Designing a minibinder against tRNA pseudouridine synthase C

The target is tRNA pseudouridine synthase C from Thiotrichales, an enzyme that converts uridine in tRNA to pseudouridine.

Target sequence: MQTICQLENFKIIYQDDYLVAIHKPAGLLVHPSPIDKHETQFATQILESLLNQPVFPIHRLDKATSGILLFALNSQTANQVSQQMQNQLIQKHYLAIVRGWIPEIGETHLPLKQHFDKMVKQSQIDKPDQNASTYWKRLDTSTLEIPLNKFSSQRYSLIKLSPTTGRKHQLRRHLNALSYPIIGDVSHGDRNHNHLFHEQLGQHRLYLAATELHLTHPSLKTPLSITAPLEPSFVKACHFLNFSQP

The site combines a helical patch (target Q45, I46, E48, S49 and L50) with nearby L7, E8 and F10 and a loop carrying N52 and Q53. The binder has 94 residues in three helices.

Starting binder: MSEDYTLEELEAMLIELKAEMLRAAVRGKGSLSPEEFREKRKEFNEIYEAAGKKLGITTPEEKKAFKKEMGKVFAQILQDVIEEALEELKRRRR

Computed backbone of the complex, before any changes:
């Protein structure tokens, strides 16, 4: 099952003298290498070529996650925004499709293990779990009348996710631990449900998108809100499930 | 050296150079090294300044407006380069 290529969705969605934000597609490489895990590095190179100047990544998204990726146009700005993120002063919102009818509103503070990284050294196995906090609001629910496993119909939810921390794969790991895995997640998801979506839609992707970012502008000291629309492949799944909201 | 070129020639040189840099970034295959990107950027900047001079761009406001307009051109070049890469990908998967 091969991830759909959505490189055409790459674009600048915000730019001023200090900051630039892009929409990162849910798969940036035209010819993905089996070992290439540097999606942020490729996005940086494209953006640097487009702007004809260095840019400084402030944060990252998982390779398969689409949406807002913020860069600074100088290292001082990068440090200022990174401090806001470290102090949990940046509001981040994601949209996701999960298996099941998750409760209408909730939160989890399950600490996450540091040994998740495939390249983790032995010494990191002994490190304490990292604090992690994720809030959610269910936006819509769906019932799909297609048999799978032991059930004659399947349940899904569209949710808004608001993490206050930024641990590796945090949203994906938290939703899996709650037994509401994100659809399309090959590492933390449900393989049978992922296959169902692939067969019904003719596409494969992680249904997780970074749609909103709210921060204090590091130079202007005023509120800055950046939003990104869902990719057509995400919207297609929403229509398939009869969600009334993206 | 750049004074020997017409505005049309400088514009063509900017478009071709930007397309070359974006193709390298988008496709990854045959990627430019960091040194090669720096050299291409230097060459681009020289041609860009020469074009600005021929257009009579002198004030900070004019420079900002020129940068914004050229950014629209470069965004279109990126989309063209992306379309080329996607068509090549489709041919290889057939």
């Amino acid at each position: 099952m091969q991830t759909i290529c959505q490189l055409e969705n790459f674009k600048i969605i915000y730019q001023d003298d200090y900051l630039v934000a892009i929409h990162k597609p849910a798969g940036l490489l035209v010819h993905p290498s089996p070992i290439d895990k540097h999606e942020t590095q490729f996005a940086t190179q494209i953006l640097e070529s487009l702007l004809n100047q260095p840019v400084f990544p402030i944060h990252r998204l998982d390779k398969a996650t689409s949406g807002i990726l913020l860069f600074a146009l100088n290292s001082q700005t990068a440090n200022q925004v990174s401090q806001q993120m470290q102090n949990q002063l940046i509001q981040k919102h994601y949209l996701a499709i999960v298996r099941g009818w998750i409760p209408e509103i909730g939160e989890t503070h399950l600490p996450l293990k540091q040994h998740f990284d495939k390249m983790v050294k032995q010494s990191q196995i002994d490190k304490p779990d990292q604090n992690a906090s994720t809030y959610w609001k269910r936006l819509d629910t769906s019932t799909l009348e297609i048999p799978l496993n032991k059930f004659s119909s399947q349940r899904y939810s569209l949710i808004k996710l608001s993490p206050t921390t930024g641990r590796k794969h945090q949203l994906r790991r938290h939703l899996n631990a709650l037994s509401y895995p994100i659809i399309g997640d090959v590492s933390h998801g449900d393989r049978n449900h992922n296959h169902l979506f692939h067969e019904q839609l003719g596409q494969h992707r992680l249904y997780l998108a970074a749609t909103e970012l709210h921060l204090t502008h590091p130079s202007l000291k005023t509120p800055l809100s950046i939003t990104a629309p869902l990719e057509p492949s995400f919207v297609k799944a929403c229509h398939f499930l009869n969600f009334s909201q993206p | 050296m750049s004074e020997d070129y017409t505005l049309e020639e400088l514009e063509a040189m900017l478009i071709e150079l930007k397309a070359e840099m974006l193709r390298a970034a988008v496709r990854g295959k045959g990627s430019l090294s960091p040194e090669e990107f720096r050299e291409k950027r230097k060459e681009f900047n020289e041609i860009y300044e020469a074009a600005g001079k021929k257009l009579g761009i002198t004030t900070p406001e004019e420079k900002k407006a020129f940068k914004k307009e050229m950014g629209k051109v470069f965004a279109q070049i990126l989309q063209d380069v992306i379309e080329e890469a996607l068509e090549e990908l489709k041919r290889r998967r057939r």

All structures and binding outcomes here are computed, not measured. Every change is in the binder, and each mutant is built on and compared with the current lead, initially the starting design.

Binder R27 in helix 1 grazes target H31, and R41 in helix 2 rests against target N52. In which direction do R27→H and R41→K shift affinity? Downward, by prediction. The mutant has no reliable docked position. Lysine keeps the charge but lacks arginine's broad hydrogen-bonding tip, which may matter, though either change could be responsible.

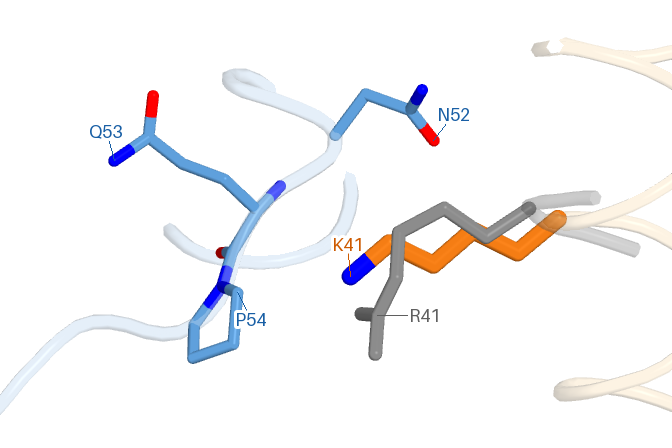
R41→K overlaid on the earlier pose near target N52, Q53 and P54, with the old side chain gray, the new one orange and target residues blue. In every panel, a dashed line is a polar contact in that particular model; only those that persist from model to model count as bonds in the text.

Binder N45 in helix 2 hydrogen-bonds to target N52, and A75 in helix 3 brushes target L50. Do N45→D and A75→Q strengthen the binder's hold? Yes, predicted binding improves, and this becomes the current lead. D45 keeps the hydrogen bond, while Q75 reaches lightly to target F10, K11, I12 and L50. Extra reach may help, as may aspartate's charge.

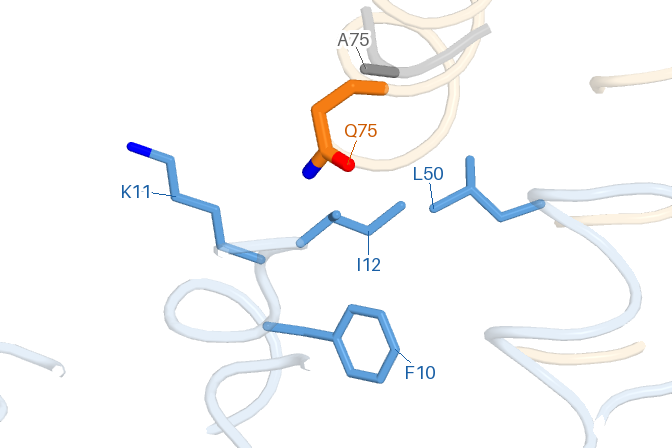
A75→Q beside target F10, K11, I12 and L50.

Binder F66 in helix 3 has no lasting contact with the target. Is F66→M harmful or helpful? Helpful in the model, so it carries forward. Methionine makes no lasting contact either, leaving the gain unexplained by the interface.

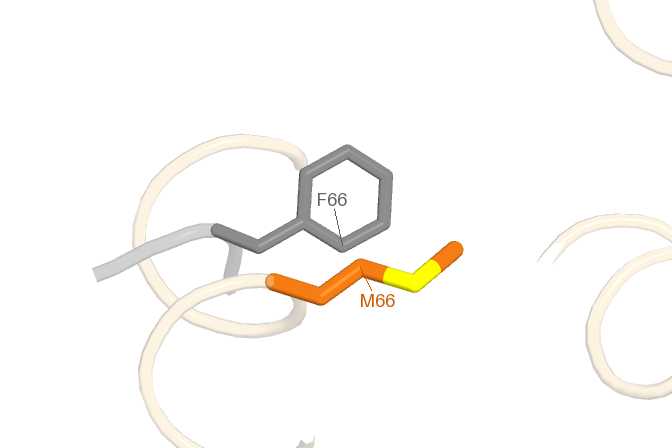
F66→M, with no target residue close enough to draw.

Binder F37 in helix 2 lies against target Q45. In helix 3, F74 grazes target L50, L78 packs against target F10, I46 and L50, and L86 brushes target C5 and E8. Which way do F37→L, F74→V, L78→M and L86→V move affinity? Sharply downward, the prediction says. L37 loses its contact, although M78 keeps the same partners and V74 settles against target L50. Shrinking three side chains may loosen both the interface and the binder's own packing.

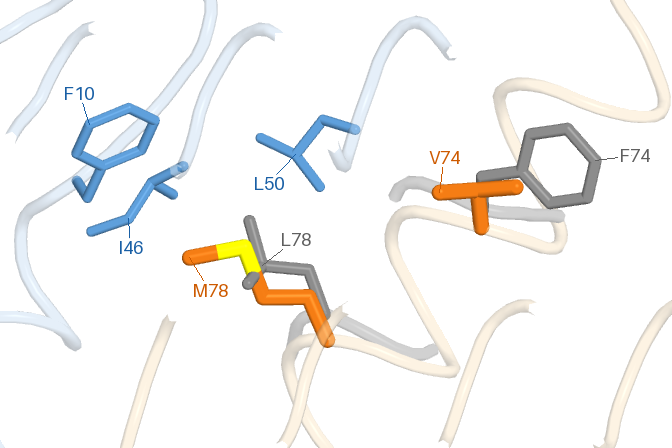
L78→M and F74→V near target F10, I46 and L50.

Binder M21 in helix 1 lightly touches target S49 and N52, while L89 in helix 3 has no steady partner. Do M21→L and L89→E tighten binding? No, it is predicted to weaken. L21 keeps the light contacts and E89 meets target M1, but binder F37 loses target Q45 and binder R41 loses its salt bridge to target E48. Those losses may account for the drop.

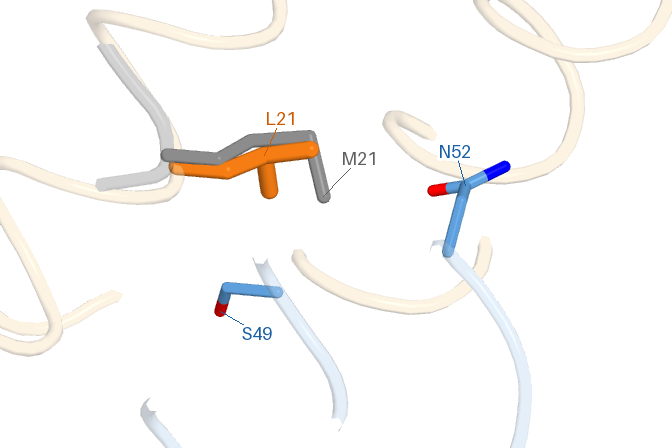
M21→L beside target S49 and N52.

Binder K18 in helix 1 hydrogen-bonds to the backbone of target S49. M21 grazes target S49 and N52, F44 in helix 2 rests on target N52, and L86 brushes target C5 and E8. Do K18→D, M21→R, F44→Y and L86→F harm or help? They are predicted to do great harm, leaving no dependable pose. Aspartate cannot donate lysine's hydrogen bond, one plausible cause among four changes.

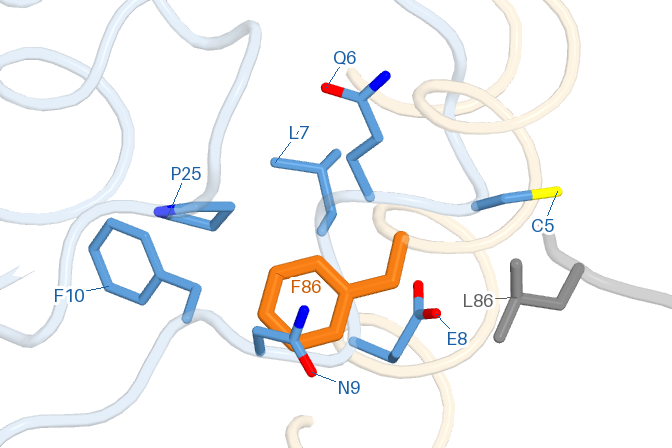
L86→F overlaid on the earlier pose near target C5 through F10 and P25.

Binder K29, in the loop after helix 1, just reaches target T40, and F74 grazes target L50. Where do K29→T and F74→V send affinity? Far downward, as modelled. T29 loses the contact, while V74 again packs against target L50. Both mutants carrying V74 fare badly, hinting that the ring supports the binder's fold, but neither isolates it.

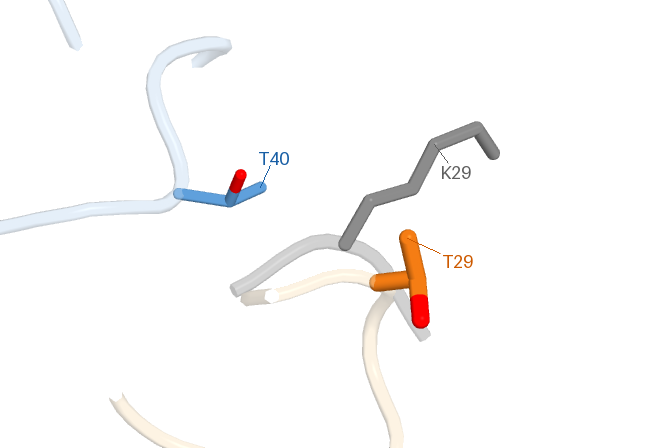
K29→T near target T40.

Binder M21 lightly touches target S49 and N52. Does M21→L alone strengthen binding? No, computed binding weakens. Leucine has the same neighbours, yet binder F37 again loses target Q45. A branched side chain may fit less easily than flexible methionine and shift the helices.

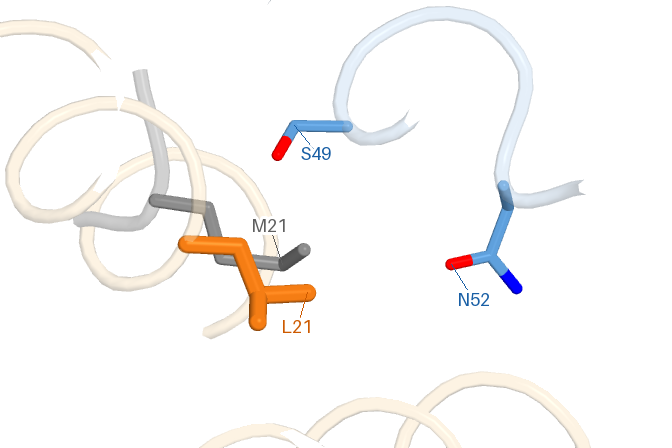
M21→L next to target S49 and N52.

Binder S31, in the loop after helix 1, has no steady target contact. Is S31→L harmful or helpful? Very harmful, by prediction, with no convincing complex. No lost contact explains this; a bulky hydrophobic side chain may distort the loop or crowd the target.

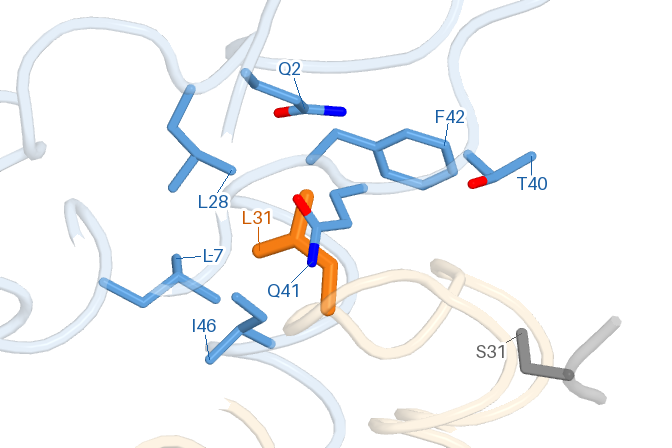
S31→L overlaid on the earlier pose near target T40, Q41, F42 and I46, among others.

Binder A25 in helix 1 nestles against target Q45 and I46, and K67 in helix 3 hydrogen-bonds to target Q53. How do A25→G and K67→Y shift affinity? Expected affinity falls steeply. Y67 hydrogen-bonds to the backbone of target L50, L51 and N52, but G25 only skims the surface, and binder R41 loses its salt bridge. Glycine removes a packing methyl group and destabilizes helices, which may outweigh the new bonds.

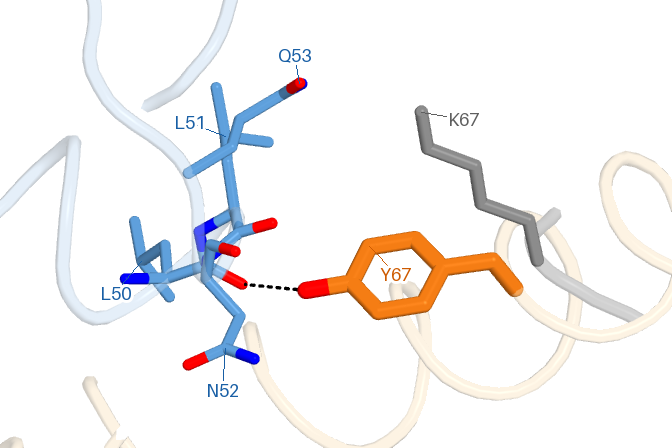
K67→Y beside target L50, L51, N52 and Q53.

Binder R27, L89 and the helix 2 residues Y48 and L55 all lack steady target contacts in the current lead. Do R27→K, Y48→H, L55→R and L89→E strengthen its hold? Yes, according to the model, and all four carry forward. K27 brushes target T40, the other three stay clear, and binder K18 gains a hydrogen bond to target N52. A more polar surface may suit the binder, but no single change can be credited.

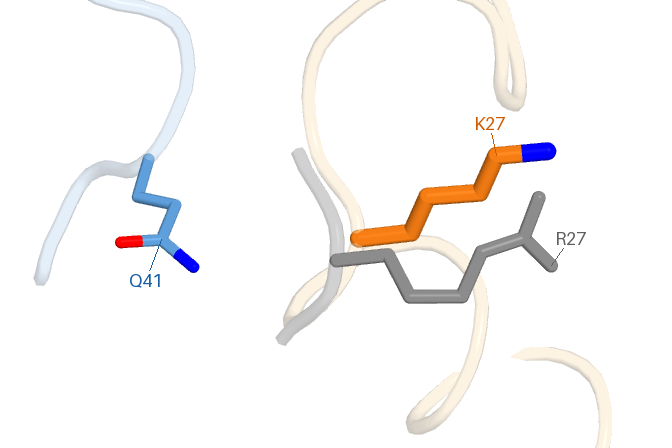
R27→K near target Q41.

Binder M21 now packs against target S49. Is M21→L harmful or helpful in this setting? Strongly harmful in the prediction. L21 only grazes target S49 and N52, binder K18 loses its bond to target N52, and binder K29 stops packing against target T40. Methionine apparently helps seat helix 1.

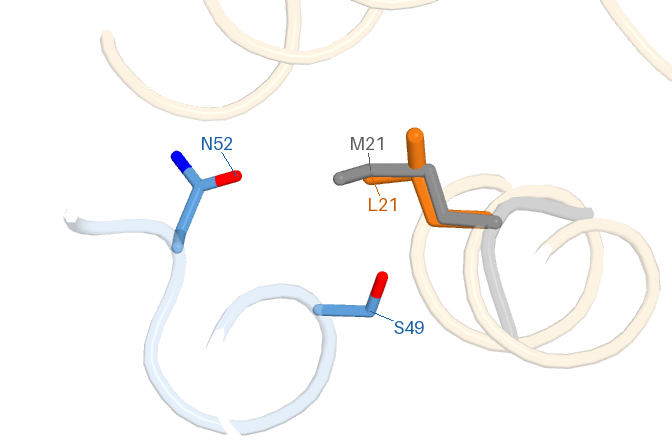
M21→L alongside target S49 and N52.

Binder K27 brushes target T40, while H48, M66 and E89 have no steady partners. In which direction do the reversions K27→R, H48→Y, M66→F and E89→L move affinity? Far downward, by prediction. L89 gains contact with target M1 and I4, but binder K18 loses its bond to target N52. The result supports the earlier changes as a group and suggests that added hydrophobic contact need not help.

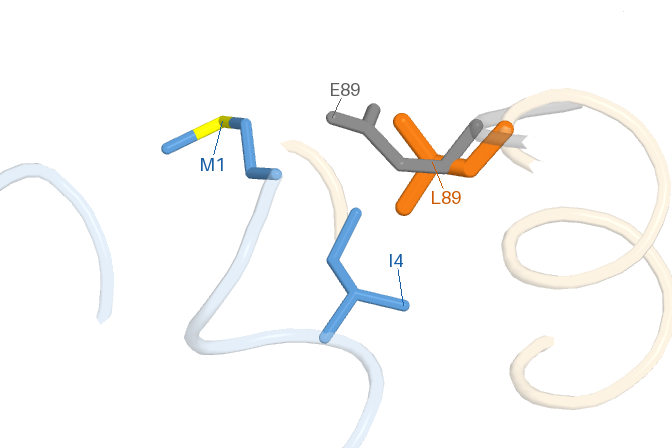
E89→L beside target M1 and I4.

Binder M21 rests on target S49, and E83 in helix 3 has no steady contact. Do M21→L and E83→A improve binding? No, modelled binding weakens. A83 stays clear, L21 makes only light contact, and binder K18 trades target N52 for the backbone of target L50. Leucine is the likely cause, given its effect alone.

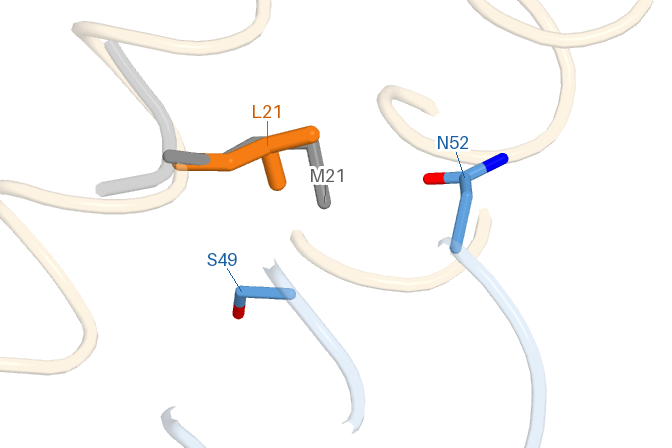
M21→L near target S49 and N52.

Binder R41 forms a salt bridge with target E48, a backbone hydrogen bond with target N52, and packing contacts with target N52 and Q53. D45 also hydrogen-bonds to target N52, while T59 in the second loop and Q76 in helix 3 have no steady partners. Do R41→F, D45→Q, T59→S and Q76→L hurt or help? They hurt greatly in the model, and no trustworthy pose emerges. Phenylalanine cannot form the salt bridge, a likely but unisolated cause.

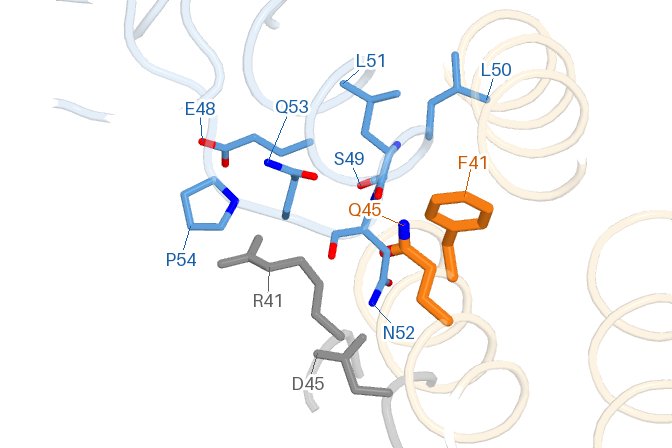
R41→F and D45→Q overlaid on the earlier pose near target E48 through P54.

Binder L22 in helix 1 packs against target S49 and L50, and G28 in the following loop brushes target T40. F44 rests on target N52, and Q75 on target L50. Which way do L22→F, G28→K, F44→K and Q75→R shift affinity? Steeply downward, as computed, with no settled pose. Crowding at binder positions 22 and 28, or losing the ring at 44, could each contribute.

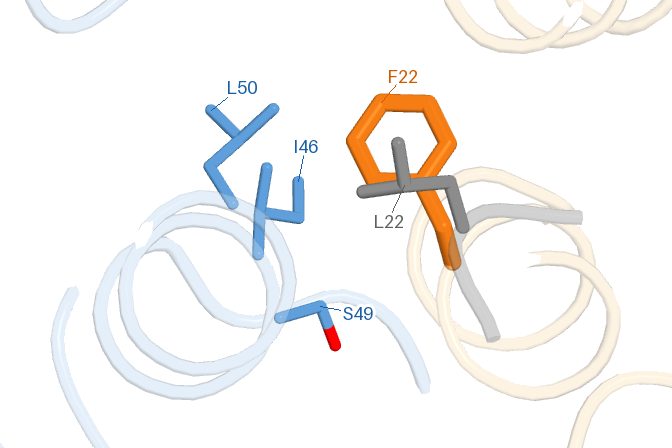
L22→F near target I46, S49 and L50.

Binder M21 packs against target S49, and K64 in helix 3 grazes target D17. Do M21→L and K64→R strengthen binding? No, it is expected to weaken. R64 keeps the same faint contact, while L21 sits more loosely and binder K18 loses target N52, again pointing to leucine.

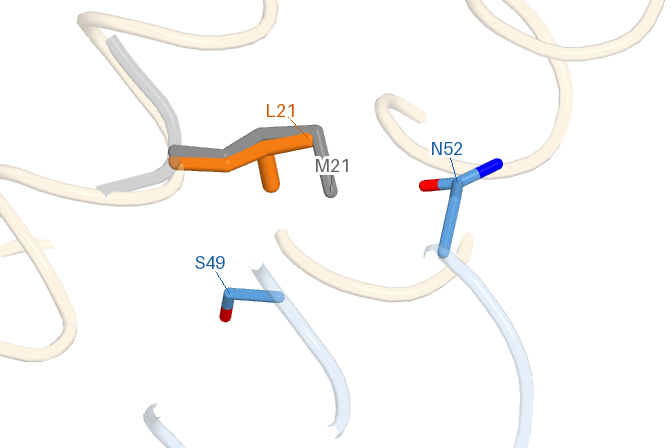
M21→L close to target S49 and N52.

The best design carries R27→K, N45→D, Y48→H, L55→R, F66→M, A75→Q and L89→E. It is predicted to bind far better than the start, with a confidently modelled interface.

Final binder: MSEDYTLEELEAMLIELKAEMLRAAVKGKGSLSPEEFREKRKEFDEIHEAAGKKRGITTPEEKKAMKKEMGKVFQQILQDVIEEALEEEKRRRR

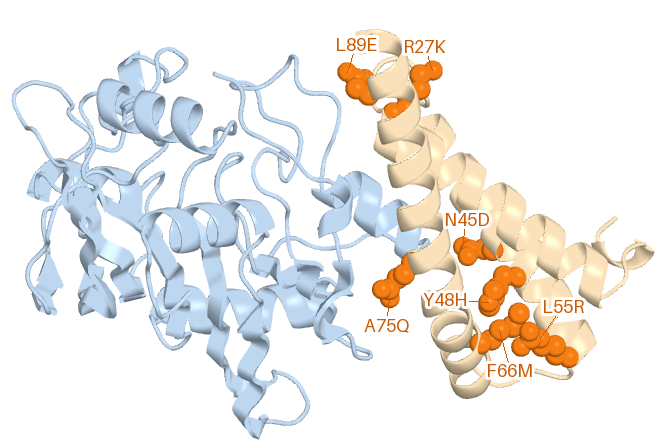
The final complex, with the target pale blue, the binder pale orange and side chains that differ from the start as orange spheres.

The predictions favor close hydrophobic packing over target F10, I46, S49 and L50, supplied by binder L22, A25, L78 and a flexible M21. Binder I82 covers target L7 and E8, and aromatic F37 and F44 lie against target Q45 and N52.

Around this patch, they favor polar partners: binder K18 donating hydrogen bonds to target N52 and the S49 backbone, R41 pairing with target E48, D45 bonding to target N52, and Q79 bonding to the target F10 backbone. Binder Q75 rests on target L50, and K29 on target T40. Away from the interface, binder M66 and, as a group, polar residues at 48, 55 and 89 are preferred.

The clearest things to avoid are leucine at binder positions 21 and 31. Replacing binder K18 or R41, or shrinking A25 or F74, also looks unfavorable in the predictions, though those changes appear only in combinations.